The target is the ribosomal protein/NADH dehydrogenase domain-containing protein from Pneumocystis.

Target sequence: MGRYVLPKHIKELRFHLCQISEESKNTRLFIRKAYPILKKNNPYIPVLIREALGVSPMLWVRYEYGKEENLSLEGLSVKECKERVNSLLFGT

Starting nanobody, numbered sequentially along the chain rather than by an antibody scheme: QVQLVESGGGLVQPRGSLRLSCAASGFTLSDYFMSWYRQAPGKEREMVSTITKVLGITNYSDSVKGRFTISRDNAKNTVYLHMNSLKPEDTAVYYCNAPGLRSDPWGQGTQVTVSS

The two are predicted to dock like this:
Amino acid sequence: MGRYVLPKHIKELRFHLCQISEESKNTRLFIRKAYPILKKNNPYIPVLIREALGVSPMLWVRYEYGKEENLSLEGLSVKECKERVNSLLFGT
Amino acid sequence: QVQLVESGGGLVQPRGSLRLSCAASGFTLSDYFMSWYRQAPGKEREMVSTITKVLGITNYSDSVKGRFTISRDNAKNTVYLHMNSLKPEDTAVYYCNAPGLRSDPWGQGTQVTVSS
């Protein structure tokens, strides 16, 4: 039940994707399910959804001291998105 | 042409160690999130370990946590999986993967067999 309770060192999430492409379809489906949970469990962490035509789907994570990580979500199933996002958010 | 080549598998006794290598060509490995997966006969392919591209954040499945270590050598364009305390349950073909590339390349895999 701590699903998507983010570690304290995570300061911001940014999703970049195309709002209409088939390439981002599974990313859009993943975000549709994950976003309410992320916001409910982490109300003080910004979760930004940045849509633009032709943009490959990506997740960016900002940490303490300005450090950032990113993960491509291109070509992933919804299950694979969940696995990779979880690995990024909860890895060490 | 994008290619991933796994190596370093073999037959090993229980509690033994192996280091698997995944050499990338046709792309810069450090630009990608990298994964190790494994597949035992009759089972689905399962995630073993991952490493992120910028900060090197690692993750492991519960079944290998504490025994396996993923690392990356950017100069050699290679990802490694150091496996310690091997068990018969670790017997599988091990694959590396670079999700986010257009074709999502999978290597041919390397067989690890832990004698029972």
């Amino acid at each position: 039940m701590g699903r998507y309770v983010l570690p304290k060192h995570i300061k911001e999430l940014r999703f970049h994707l195309c709002q209409i492409s088939e390439e981002s379809k599974n990313t859009r489906l993943f975000i549709r399910k994950a976003y309410p949970i992320l916001k409910k469990n982490n109300p003080y962490i910004p979760v930004l959804i940045r849509e633009a035509l032709g943009v490959s789907p990506m997740l960016w994570v900002r940490y303490e001291y300005g450090k950032e990580e990113n993960l491509s979500l291109e070509g992933l199933s919804v299950k694979e998105c969940k696995e990779r996002v979880n690995s990024l958010l909860f890895g060490t | 042409q994008v290619q991933l080549v796994e190596s370093g598998g073999g037959l090993v006794q229980p509690r033994g160690s192996l280091r698997l290598s995944c050499a990338a060509s046709g792309f810069t490995l450090s630009d990608y999130f990298m994964s190790w997966y494994r597949q035992a006969p009759g089972k689905e392919r399962e995630m073993v370990s991952t490493i992120t591209k910028v900060l090197g954040i690692t993750n492991y499945s519960d079944s290998v946590k504490g025994r396996f270590t993923i690392s990356r050598d950017n100069a050699k364009n290679t990802v490694y999986l150091h496996m310690n305390s091997l068990k018969p349950e670790d017997t599988a073909v091990y694959y590396c993967n670079a999700p986010g590339l257009r074709s999502d390349p999978w290597g041919q895999g390397t067989q690890v067999t832990v004698s029972s």

All structures here are computed rather than measured, and every effect on binding is a prediction drawn from them.

## Mutant 1: I57R

Ile57, in CDR2 of the binder, packs against the target's Tyr63, Gly91 and Thr92. The modeled complex suggests that I57R loosens binding relative to the starting design, which remains the incumbent. The mutant has no reliable placement on the target. In this setting, a compact hydrophobic side chain may fit beside Tyr63 better than a long, charged one.

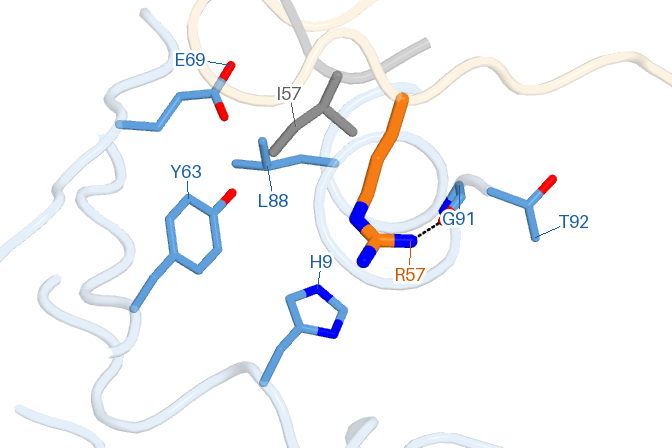
I57R near target His9, Tyr63, Gly91 and Thr92, with the old side chain gray, the new one orange and target residues blue. These views use one predicted model apiece and draw its polar contacts as dashes; the description keeps to bonds found in a majority of the models.

## Mutant 2: N97Q

The binder's Asn97, in CDR3, forms a hydrogen bond with the target's Arg84. Predicted engagement of the target is about the same with N97Q, and the change is not kept. Gln97 bonds to the same arginine, so an amide can apparently serve here at either length.

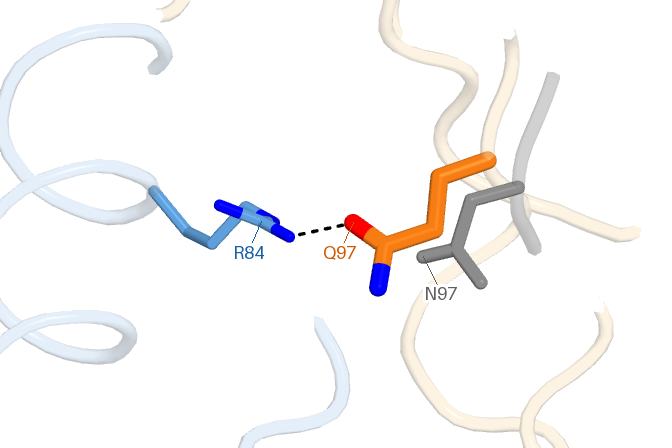
N97Q beside target Arg84.

## Mutant 3: I57F

An aromatic ring replaces the binder's Ile57 and its contacts with target Tyr63, Gly91 and Thr92. Against the incumbent, I57F is predicted to give a poorer binder, and it is dropped. No dependable pose emerges. Hydrophobicity alone seems insufficient, and the rigid ring may be too broad for this space.

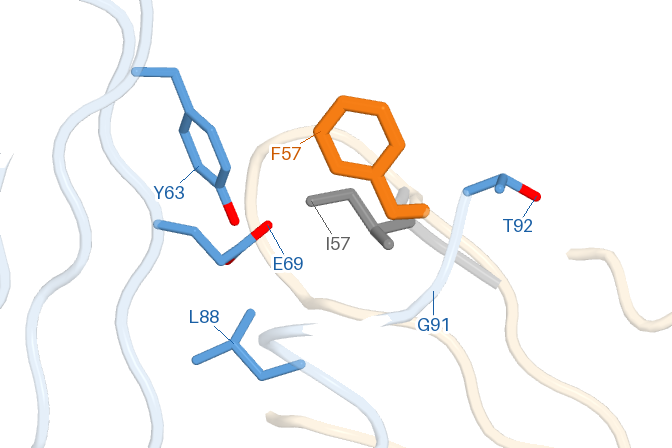
I57F laid onto the earlier design's pose, near target Tyr63, Gly91 and Thr92.

## Mutant 4: G100N

Gly100, in the binder's CDR3, only grazes the target's Ser72 and Glu74. As a result of G100N, predicted affinity increases, and this mutant becomes the incumbent. Asn100 hydrogen-bonds to the backbone of target Asn70 and Ser72, bonds further with Asn70, and rests against Leu71. An amide both donates and accepts hydrogen bonds, which probably lets it grip a strand that glycine leaves largely unused.

The pose also shifts. Binder Phe33 trades target Arg84 for Leu88, Lys53 gains packing with Glu69, and Val54 reaches Tyr63. Hydrogen bonds from binder Tyr37 to target Glu83 and from binder Thr52 to target Glu69 are lost. The gain may reflect this reseating as well as the new bonds.

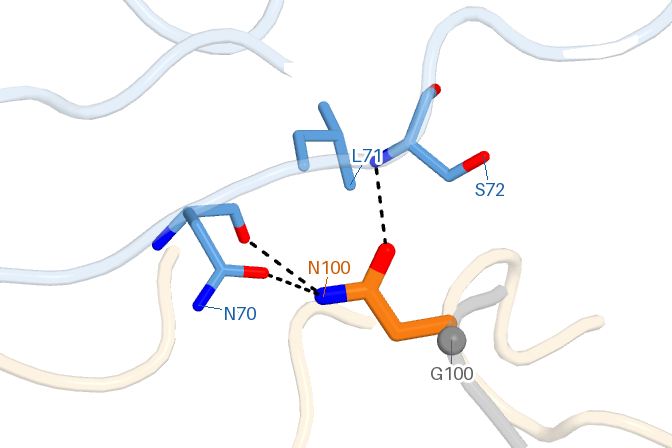
G100N beside target Asn70, Leu71 and Ser72, with the old binder laid onto the new pose.

## Mutant 5: N59H

In the incumbent, CDR2 residue Asn59 hydrogen-bonds to the backbone of target Asn86 and lies against Ser87. When N59H is introduced, the predicted complex is much weaker, so Asn59 stays. The model cannot place this mutant with confidence. Histidine is polar too, but its ring may not match the size and bonding geometry of the amide at the end of this target helix.

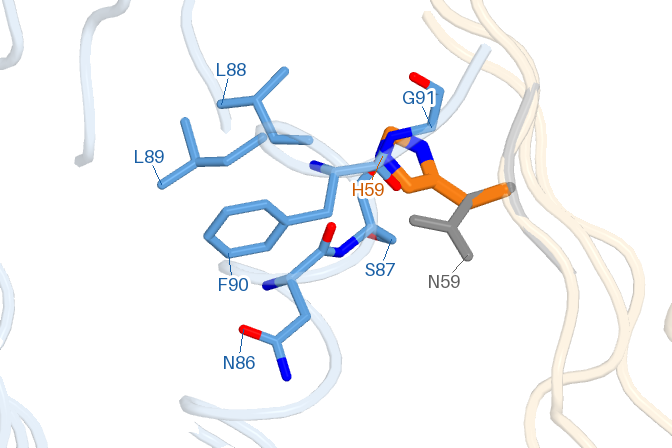
N59H laid onto the earlier design's pose, near target Asn86, Ser87 and Gly91.

## Mutant 6: P99Y

The binder's Pro99, in CDR3, sits against target Leu71 and Arg84. Computed affinity following P99Y turns out far lower, and the change is discarded. No well-defined complex results. Tyrosine adds bulk and removes proline's backbone constraint, either of which could displace the neighboring Asn100 from the target strand.

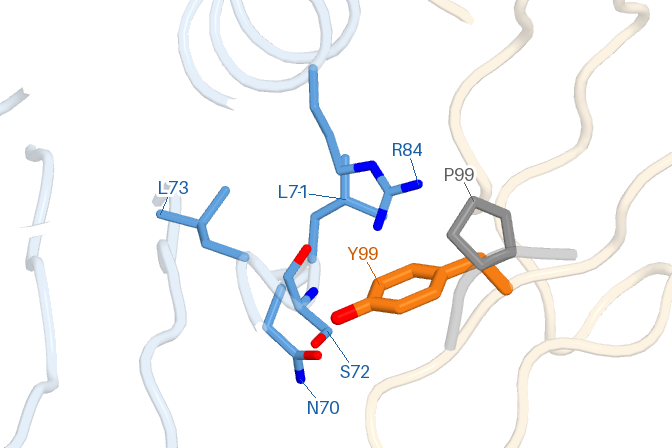
P99Y laid onto the earlier design's pose, near target Leu71, Ser72 and Arg84.

## Mutant 7: L55Q

Leu55, in the binder's CDR2, packs against the rings of target His9 and Tyr63. The modeled complex suggests that L55Q loosens binding greatly compared with the incumbent, which is retained. The mutant's position on the target is uncertain. Glutamine is close to leucine in size, so the likely cost is putting a polar group where nonpolar surface covered those rings.

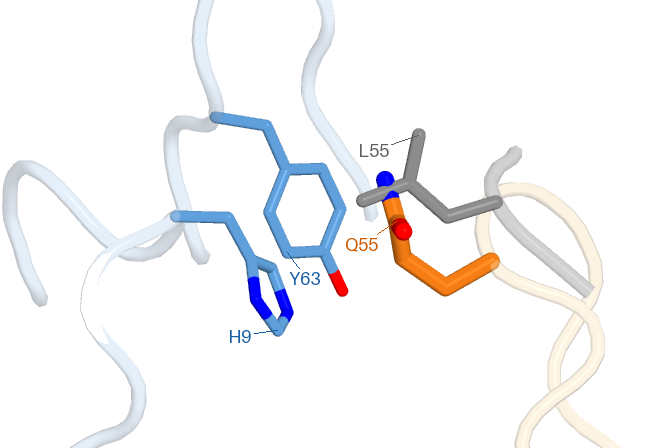
L55Q beside target His9 and Tyr63.

## Mutant 8: L55R

The same binder leucine, in contact with target His9 and Tyr63, now becomes arginine. Predicted engagement wanes sharply with L55R, and Leu55 again stays. This mutant also lacks a trustworthy pose. Arginine can stack on aromatic rings, but together with the glutamine result, this suggests that the patch prefers a compact, nonpolar partner.

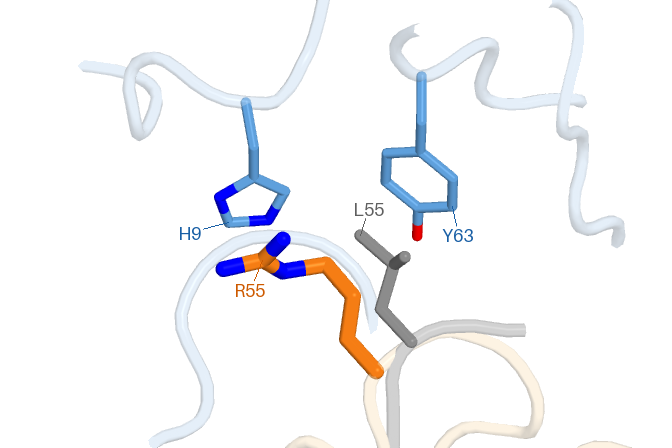
L55R beside target His9 and Tyr63.

## Mutant 9: T52L

Thr52, in the binder's CDR2, touches target Leu88 in the incumbent. T52L is predicted to make a far poorer binder and is not adopted. No convincing arrangement is found. Although leucine against leucine looks chemically favorable, the larger side chain may crowd the interface, or the loop may depend on threonine's hydroxyl for its shape.

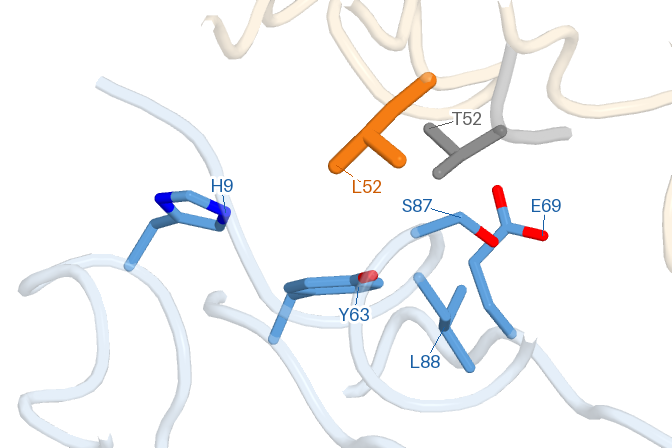
T52L near target Tyr63, Glu69, Ser87 and Leu88.

## Mutant 10: I57R

With G100N in place, the binder's Ile57 packs against target His9, Gly91 and Thr92. As a result of I57R, computed affinity increases, and G100N+I57R becomes the incumbent. Arg57 keeps this packing and adds a hydrogen bond to His9, while binder Asn59 gains one to target Ser87.

The same change was unfavorable in the starting design, where Ile57 touched Tyr63 rather than His9. The shift that accompanied G100N plausibly gives arginine's polar tip a partner while its aliphatic stem continues to pack. A change rejected in one pose can therefore suit another.

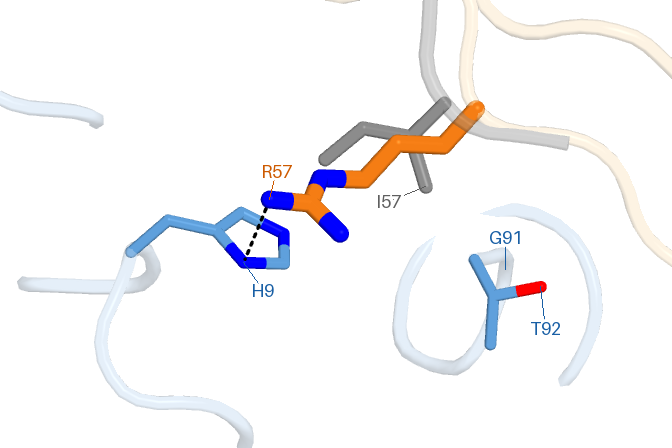
I57R beside target His9, Gly91 and Thr92.

## Mutant 11: D31S

Asp31, in the binder's CDR1, has no consistent contact with the target. When D31S is introduced, the predicted complex is essentially no different, and the incumbent stands. Ser31 makes no lasting contact either, so the side chain here probably matters little to the interface.

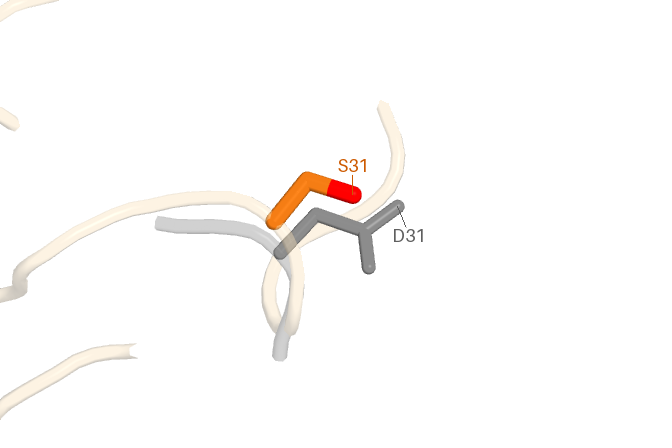
D31S, with no target residue close enough to be drawn.

## Mutant 12: F33S

Phe33, in the binder's CDR1, packs against target Leu71, Ser87 and Leu88, spanning a strand and a helix. Predicted affinity following F33S turns out much lower, and the change is rejected. The mutant has no reliable pose. A small, polar serine presumably cannot cover the hydrophobic surface that the ring occupies.

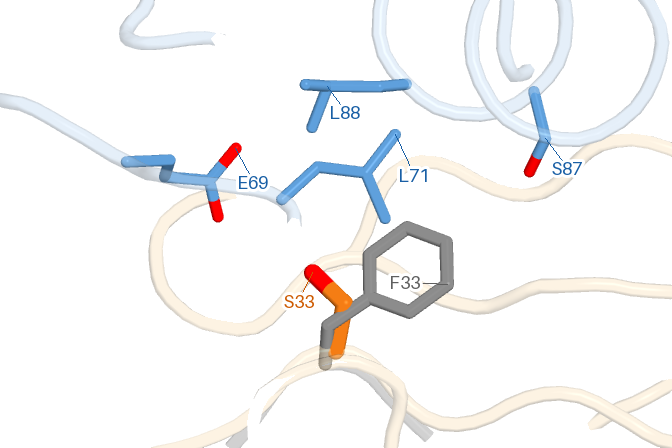
F33S near target Leu71, Ser87 and Leu88.

## Mutant 13: F33L

Leucine now replaces the binder's Phe33 against target Leu71, Ser87 and Leu88. Modeling suggests that F33L loosens binding markedly relative to the incumbent, so it is set aside. Leu33 still touches Leu71 but no longer reaches Ser87 or Leu88. Binder Asn59 also swaps its hydrogen bond to target Ser87 for one to the Asn86 backbone and gains contact with Gly91. Leucine is hydrophobic but seems too small to bridge strand and helix.

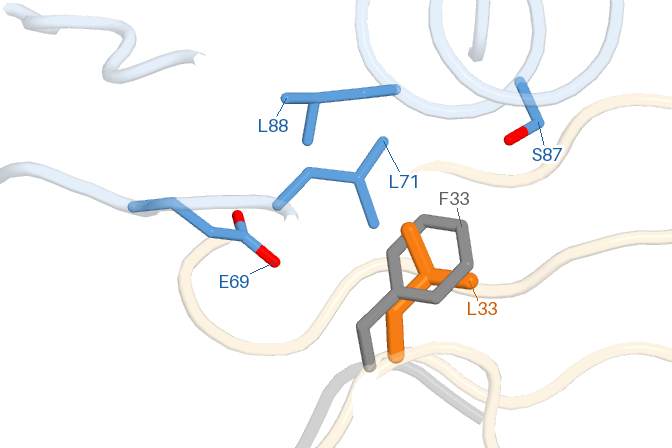
F33L near target Leu71, Ser87 and Leu88.

## Mutant 14: F33Y

This change adds a hydroxyl to the binder ring that contacts target Leu71, Ser87 and Leu88. Engagement by the F33Y mutant is predicted to fall steeply, and Phe33 is retained. Its placement cannot be resolved with confidence. The hydroxyl may clash or be buried without a partner. Taken together, the substitutions at this position point to a site closely matched to phenylalanine in both size and polarity.

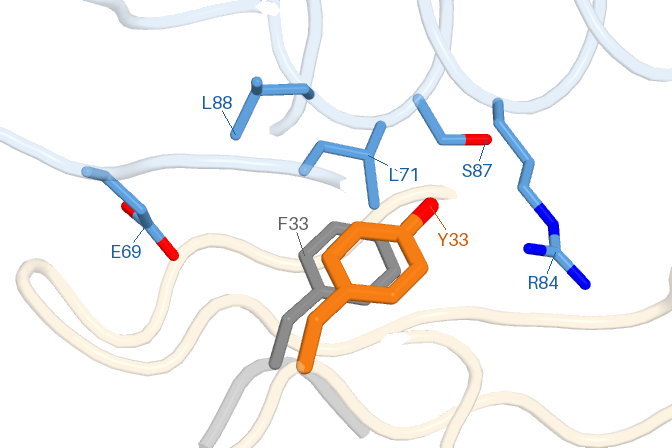
F33Y near target Glu69, Leu71, Arg84, Ser87 and Leu88.

## Mutant 15: D104H

Asp104, in the binder's CDR3, makes no persistent contact with the target. Against the incumbent, D104H is predicted to give a better binder, and G100N+I57R+D104H takes its place. His104 also stays clear of the target, so the contacts do not explain the gain. An indirect effect on loop shape or overall charge is possible.

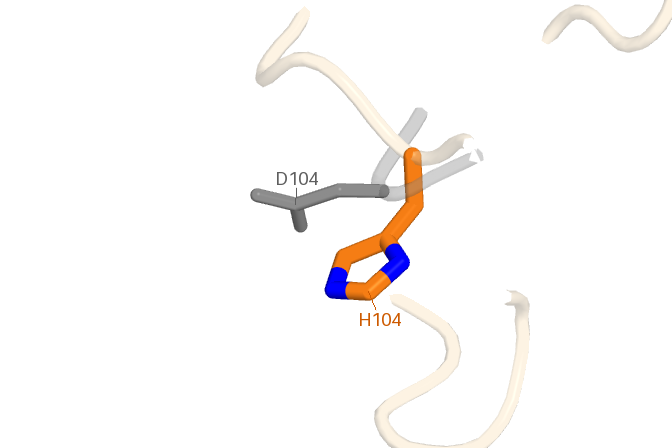
D104H, with no target residue near enough to be drawn.

## Mutant 16: R57E

The binder's Arg57 hydrogen-bonds to target His9 and packs against His9, Gly91 and Thr92. As a result of R57E, expected affinity decreases greatly, and arginine stays. No credible pose is obtained. Glutamate is shorter and cannot donate a hydrogen bond, and its negative charge may be unwelcome beside Thr92, where the modeled target chain ends.

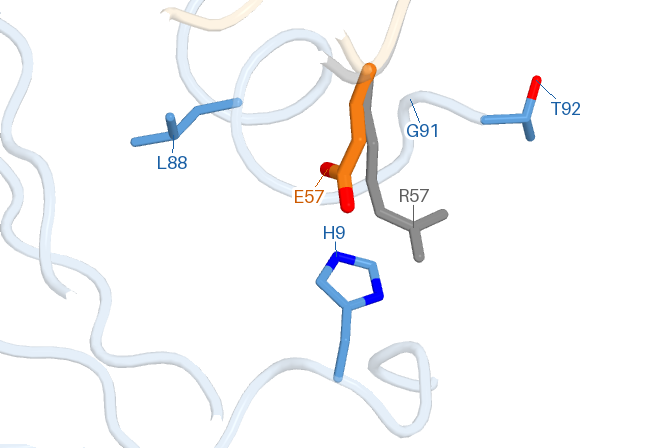
R57E laid onto the earlier design's pose, near target His9, Gly91 and Thr92.

## Mutant 17: N59V

In the current incumbent, binder Asn59 simply packs against target Ser87. When N59V is introduced, the predicted complex is far weaker, and the change is dropped. The mutant finds no clear position on the target. The packing contact alone does not explain so large a loss, but branched, nonpolar valine may suit this polar spot poorly, since Asn59 forms hydrogen bonds here in earlier designs.

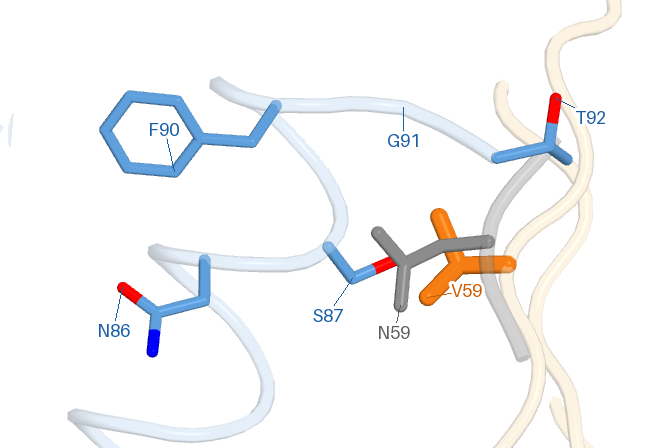
N59V near target Asn86, Ser87 and Gly91.

## Mutant 18: N59D

Aspartate keeps the shape of binder Asn59, which lies against target Ser87, but carries a negative charge. Computed affinity following N59D turns out much lower, leaving the incumbent in place. The pose is again uncertain. A carboxylate may be disfavored near the backbone carbonyls at the end of the helix. With histidine and valine also unfavorable, the position appears to need a small, neutral amide.

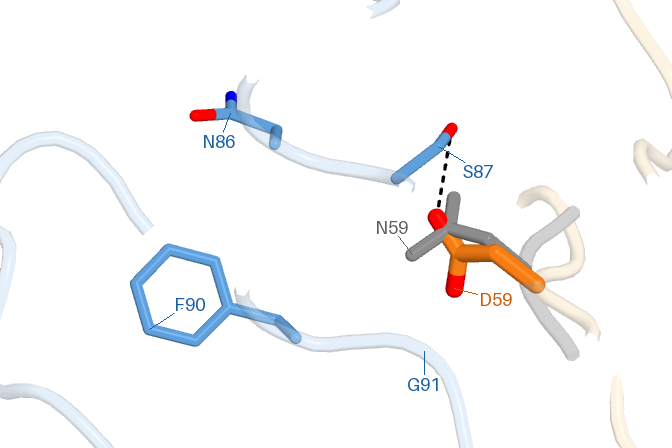
N59D near target Asn86, Ser87, Phe90 and Gly91.

## Mutant 19: K53T

Lys53, in the binder's CDR2, packs against target Glu69 and shares a backbone hydrogen bond with it. The models suggest that K53T loosens binding substantially compared with the incumbent, and it is not kept. No reliable complex emerges. Threonine could in principle preserve a backbone bond, so the loss more likely involves lysine's long stem, its positive charge near the glutamate, or the loop's conformation.

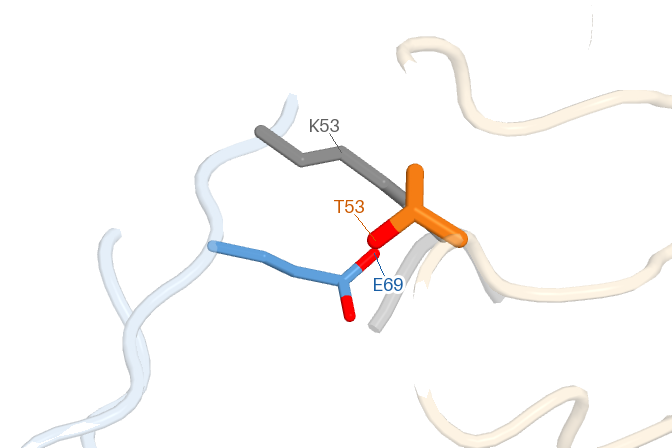
K53T laid onto the earlier design's pose, beside target Glu69.

## Final design and target preferences

The best design overall is I57R+G100N+D104H. It is predicted to bind far better than the starting nanobody, with moderate confidence in its modeled interface.

Final sequence: QVQLVESGGGLVQPRGSLRLSCAASGFTLSDYFMSWYRQAPGKEREMVSTITKVLGRTNYSDSVKGRFTISRDNAKNTVYLHMNSLKPEDTAVYYCNAPNLRSHPWGQGTQVTVSS

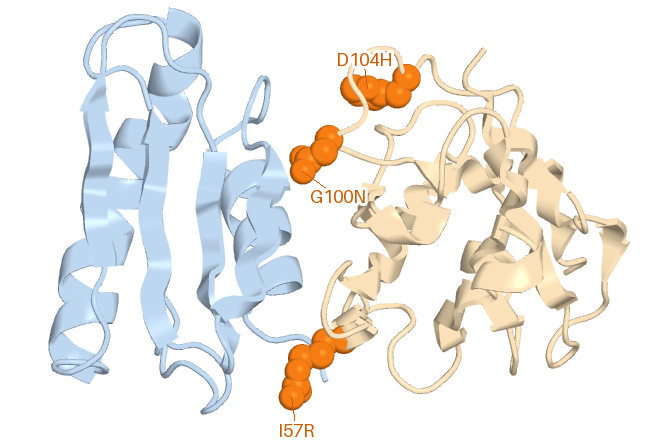
The whole final complex, with the target pale blue, the binder pale orange and the side chains that differ from the start as orange spheres.

The predictions favor a closely fitted nonpolar center with hydrogen bonds around it. Binder Phe33 spans target Leu71, Ser87 and Leu88, Leu55 covers His9 and Tyr63, and Pro99 meets Leu71 and Arg84. Around these, the models prefer an amide at binder position 100 for the target's Asn70 to Ser72 strand, lysine at 53 beside Glu69, threonine at 52 against Leu88, and asparagine at 59 against Ser87. Arginine is favored at 57, but only in the pose reached with Asn100, where it bonds to target His9.

Binder Tyr37, Thr50, Val54 and Thr58 also contact the target, at Arg84, Ser87, the Tyr63 to Glu69 region and the Thr92 backbone respectively, but their preferences are untested. Binder positions 31 and 97 tolerate the changes tried, and His104 is favored without a direct contact.

The predictions argue against shrinking or hydroxylating the binder's Phe33, placing polar side chains at 55, adding bulk at 52 or 99, shortening Lys53, and introducing negative charge at 57 or 59.